Engineer: The target is a bacterial DUF1801 domain-containing protein: MGGSVLSAKRKTDSDADAFLHALKHERKEEIEAVRAIIRAADQKLVERIKWNAPSYGYDDDRITFRLHPKNVVHLVFHRGAKKRTDSFTFEDETGLLDWLAGDRAVVKFDDMQDVRGKKTKLAKLVARWMKATN

The starting nanobody is: QVQLVESGGGVVQAGGSLRLSCAASGSISDDYFMAWYRQAPGNVRRLVAAITVADNYPNYEDSVRGRFTISRDNAENTVSLQMNSLKPEDTAIYYCNVGLEGLIEYGDPDSWGQGTQVTVSS

Analyst: All structures and binding outcomes here are computer predictions, not measurements.

Engineer: Numbering sequentially along each chain, the first round is N59M. The binder's Asn59, in CDR2, rests against target Trp51 and hydrogen-bonds to target Asn52. What is the predicted change in binding?

Analyst: None. Methionine keeps the Trp51 contact without the hydrogen bond, so that bond looks dispensable. The starting design remains the incumbent.

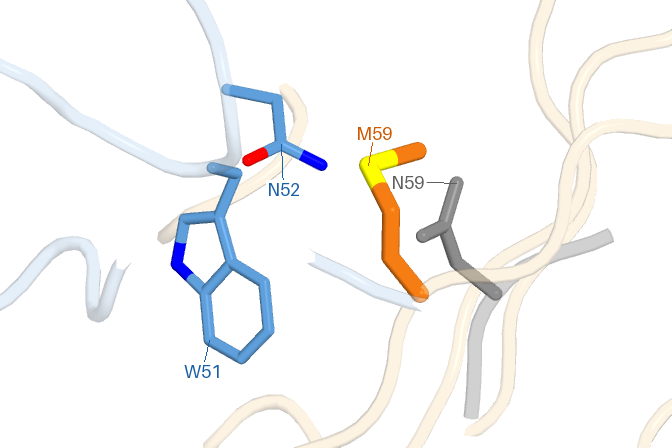
N59M beside target Trp51 and Asn52, with the old side chain gray, the new one orange and target residues blue. Here and below, any dashes link polar atoms that lie close in one sampled model; the text follows the consensus of the predictions, so the two can differ.

Engineer: Nearby, binder Tyr57 lies against target His68. Is Y57R predicted to bind more strongly than the incumbent?

Analyst: No, more weakly. Arginine finds no lasting contact, and binder Asp55 and Asn59 lose their hydrogen bonds to the target. The aromatic ring may help seat CDR2 against the histidine.

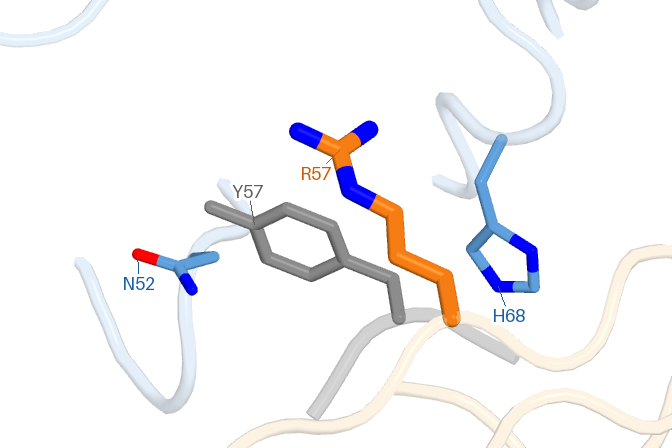
Y57R with target Asn52 and His68.

Engineer: Binder Asp110, in CDR3, has no persistent target contact. Does D110L diminish predicted binding?

Analyst: No, it is undiminished. Leucine only grazes target Lys83, probably too peripheral a contact to matter.

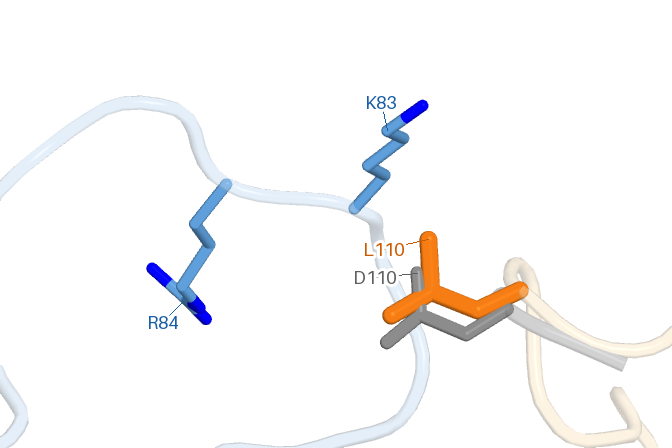
D110L with target Lys83 and Arg84.

Engineer: Binder Gly102, also in CDR3, just brushes target Thr64 and His78. Do the predictions favor or disfavor G102R?

Analyst: They strongly disfavor it. No reliable bound arrangement emerges, so there are no contacts to interpret. A long, charged side chain may simply not fit.

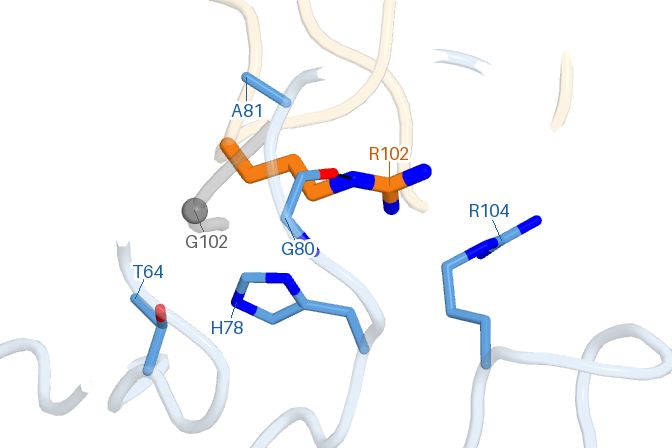
G102R with target Thr64, His78, Gly80, Ala81 and Arg104.

Engineer: In CDR1, binder Asp30 makes a backbone hydrogen bond with target Arg66. Following D30N, how does predicted binding compare with the incumbent's?

Analyst: It is comparable. Asparagine drops out of contact and CDR2 loosens, but binder Asp31 takes over the backbone bond and binder Glu101 forms a salt bridge with Arg66, which may compensate.

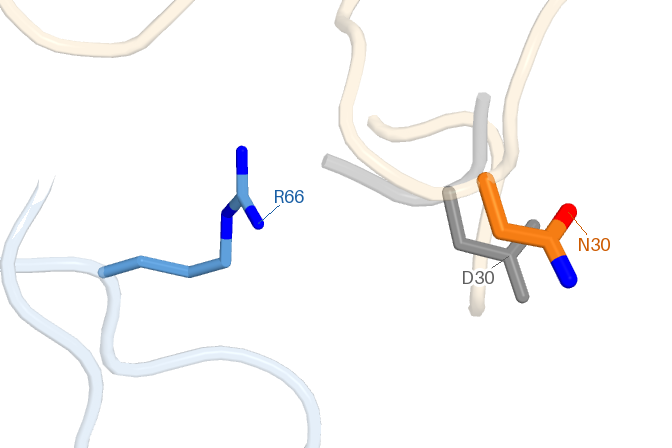
D30N with target Arg66.

Engineer: Back to binder Tyr57, which leans on target His68. What is the prediction for Y57Q?

Analyst: Decline. Glutamine hardly reaches His68, and the same neighboring hydrogen bonds disappear as with arginine. Since a neutral replacement also suffers, the missing ring is a likelier cause than added charge.

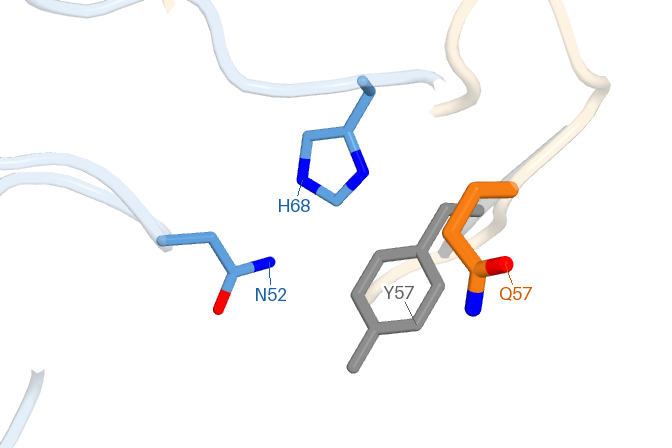
Y57Q with target Asn52 and His68.

Engineer: G102N returns to the binder glycine that skims target Thr64 and His78. Is this a stronger binder in the model?

Analyst: No, far weaker. Asparagine presses against target Thr64, Val76 and His78 and even hydrogen-bonds to His78, but binder Leu103 leaves target Gly80 and the binder's Asn59 loses its hydrogen bond. The added bulk may displace the loop.

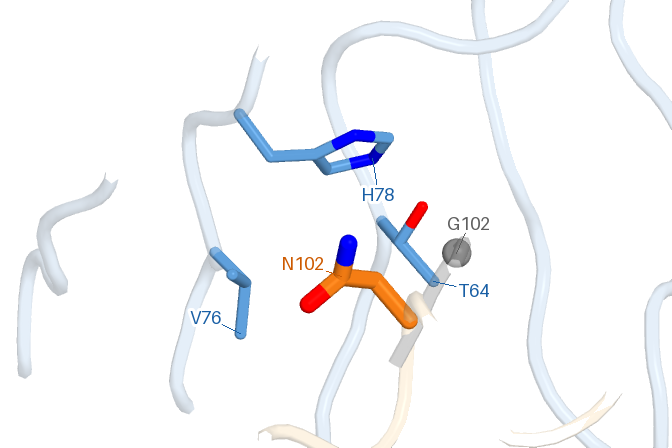
G102N with target Thr64, Val76 and His78.

Engineer: Does G102P, at that same lightly touching glycine, diminish predicted binding?

Analyst: Yes, though less severely. Proline meets target Thr64, Val76 and His78, while binder Glu101 loses Thr64. Charged, polar and cyclic replacements all fare worse, suggesting the loop needs glycine's small size or backbone freedom.

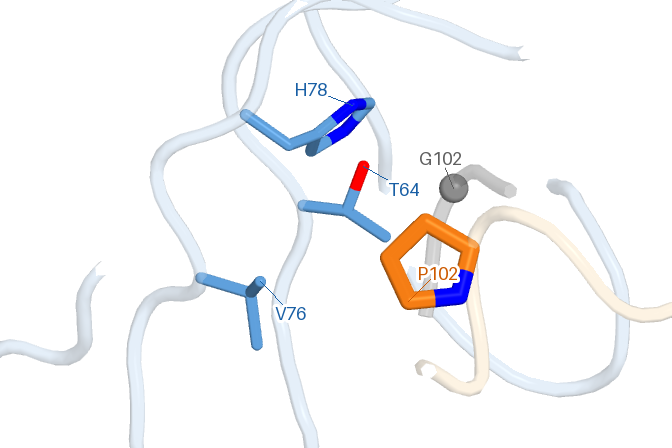
G102P with target Thr64, Val76 and His78.

Engineer: Binder Glu105, in CDR3, sits against target Trp51. Does E105P favor or disfavor binding in the model?

Analyst: It disfavors it. Proline contacts target Lys50 instead, and new salt bridges elsewhere do not make up the difference. Leaving the tryptophan's broad ring, or stiffening the loop, could explain the loss.

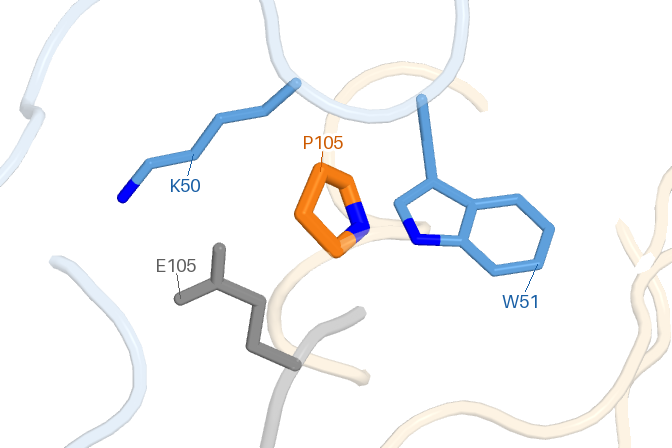
E105P with target Lys50 and Trp51.

Engineer: Binder Phe33, in CDR1, makes only glancing contact with target Trp51. How does F33A compare with the incumbent?

Analyst: It is predicted to bind comparably. Alanine has no stable contact, and the salt bridge to target Arg66 passes from binder Asp31 to Glu101. This ring apparently contributes little.

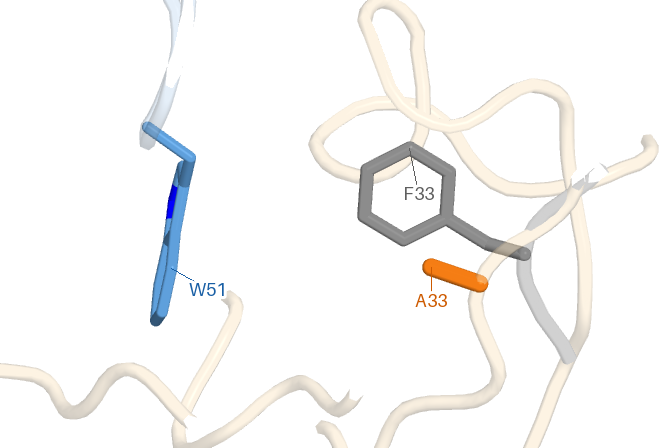
F33A with target Trp51.

Engineer: The binder's Leu100, in CDR3, nestles against the target's Val76, Leu100 and Arg104. What predicted effect does L100N have?

Analyst: None. Asparagine keeps only Arg104, and the binder shifts position. Giving up hydrophobic packing would ordinarily cost something; a new salt bridge from binder Glu101 to target Arg66 may offset it, though other contacts go too.

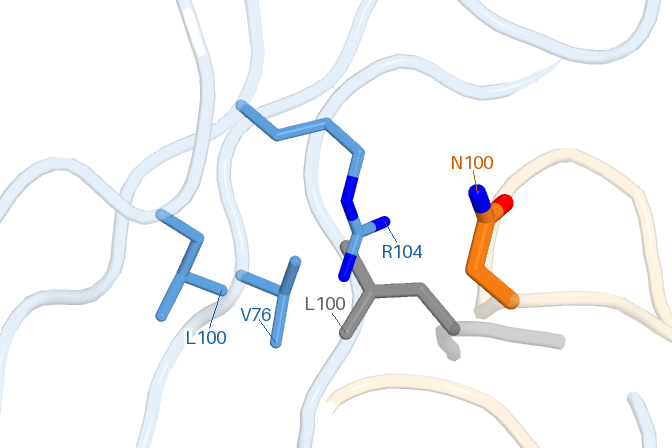
L100N with target Val76, Leu100 and Arg104.

Engineer: Binder Tyr106, in CDR3, rests on target Ala81. Is Y106F expected to bind more strongly?

Analyst: No, equivalently. Phenylalanine keeps that contact, so the hydroxyl seems unnecessary, even though some contacts with target His68 and Arg104 lapse elsewhere.

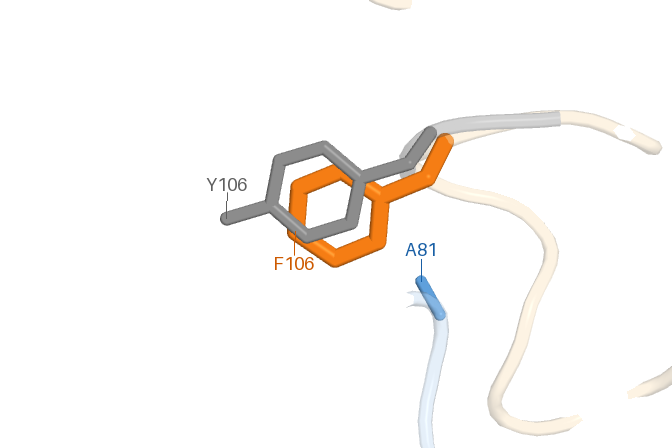
Y106F with target Ala81.

Engineer: Next door, binder Gly107 has no regular partner on the target. Is predicted binding diminished by G107A?

Analyst: Yes, diminished. Alanine makes no lasting contact either, but CDR3 contacts rearrange, with binder Glu101 leaving target Thr64 and binder Leu103 leaving target Gly80. The effect is probably indirect, through the loop's shape.

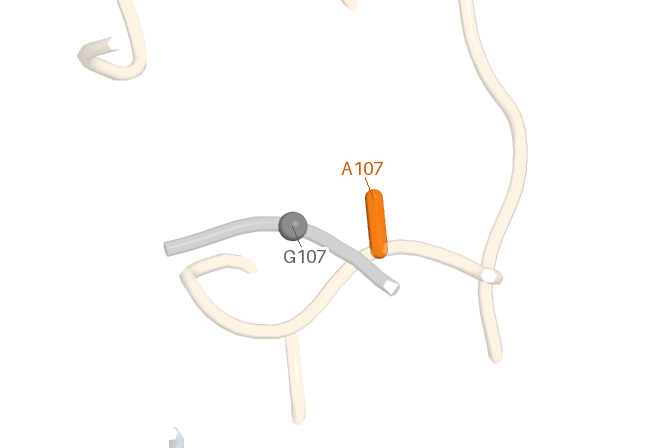
G107A, with no target residue close enough to be drawn.

Engineer: Binder Pro109, further along CDR3, lies against target Lys83. Do the predictions favor or disfavor P109Q?

Analyst: They favor it, and this variant becomes the incumbent. Glutamine has no sustained target contact, and binder Asp108 loses its salt bridge to target Arg104, so the contacts do not explain the gain. Removing proline's backbone constraint might let the loop settle better.

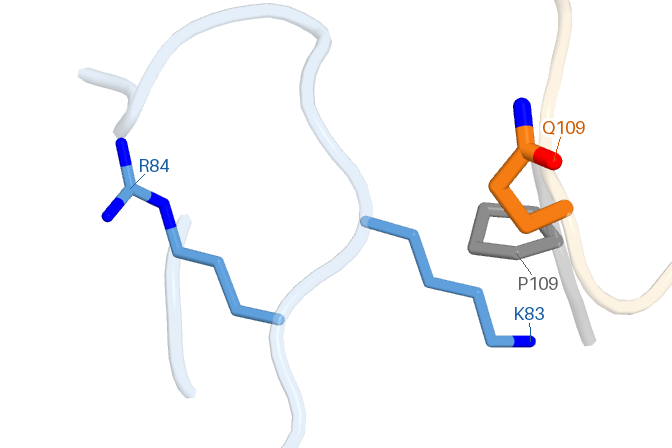
P109Q with target Lys83 and Arg84.

Engineer: In this incumbent, binder Asp31 in CDR1 forms a salt bridge with target Arg66 and touches target Leu100. Following D31Q, how does predicted binding compare?

Analyst: It is better, and D31Q is carried forward alongside P109Q. Glutamine hydrogen-bonds to Arg66 through both side chain and backbone, and lies against Arg66 and target Leu100. Binder Leu103 also gains target Arg104. A longer, neutral amide plausibly suits a spot where a charged residue adjoins a hydrophobic one.

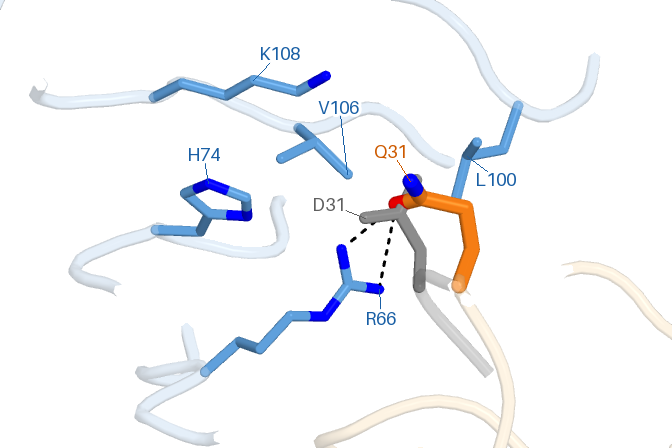
D31Q with target Arg66, His74, Leu100, Val106 and Lys108.

Engineer: Binder Tyr106 still sits on target Ala81. What is the prediction for Y106E?

Analyst: Decline, so the incumbent stays. Glutamate still reaches Ala81, but binder Leu103 trades target Arg104 for Ala81. Since phenylalanine is tolerated in the earlier round, an aromatic ring probably suits this small nonpolar partner better than a carboxylate does.

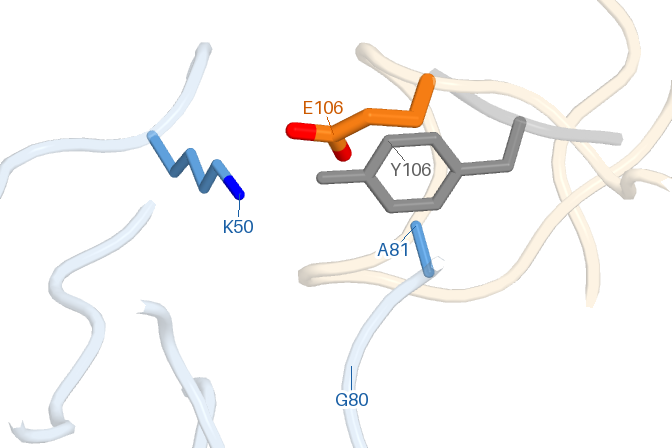
Y106E with target Lys50, Gly80 and Ala81.

Engineer: Which design is best overall?

Analyst: The one carrying D31Q+P109Q. It is predicted to bind far better than the starting design, with a confidently modelled interface: QVQLVESGGGVVQAGGSLRLSCAASGSISDQYFMAWYRQAPGNVRRLVAAITVADNYPNYEDSVRGRFTISRDNAENTVSLQMNSLKPEDTAIYYCNVGLEGLIEYGDQDSWGQGTQVTVSS

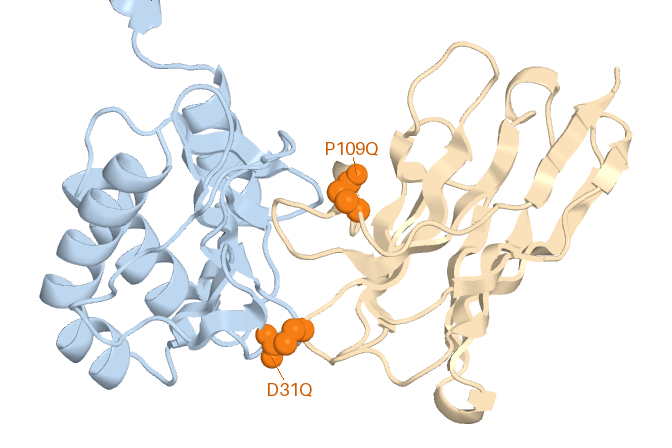
The whole final complex, with the target pale blue, the binder pale orange and side chains that differ from the start as orange spheres.

Engineer: What does this target want from a binder?

Analyst: The predictions favor covering a strand surface and its flanking loops. On the strands, target Arg66 is met by the binder's Gln31, a hydrogen-bonding amide, and Glu101, an acidic partner. The binder's Leu100 and Leu103 cover the area around target Val76 and Arg104, although position 100 tolerates asparagine.

Among the loops, target His68 favors the aromatic Tyr57 of the binder, with Thr52 and Asp55 alongside. Target Trp51 is surrounded by binder Leu47, Asn59, Glu61, Ile104 and Glu105; of these, only 59 and 105 are tested. Target Ala81 appears to prefer an aromatic ring at binder position 106.

Within CDR3, the predictions favor keeping glycine at 102 and 107, and glutamine over proline at 109. They argue against arginine or glutamine at 57, proline at 105 and glutamate at 106. Above all, they argue against filling the space beside binder Gly102, where even added contacts come with weaker predicted binding.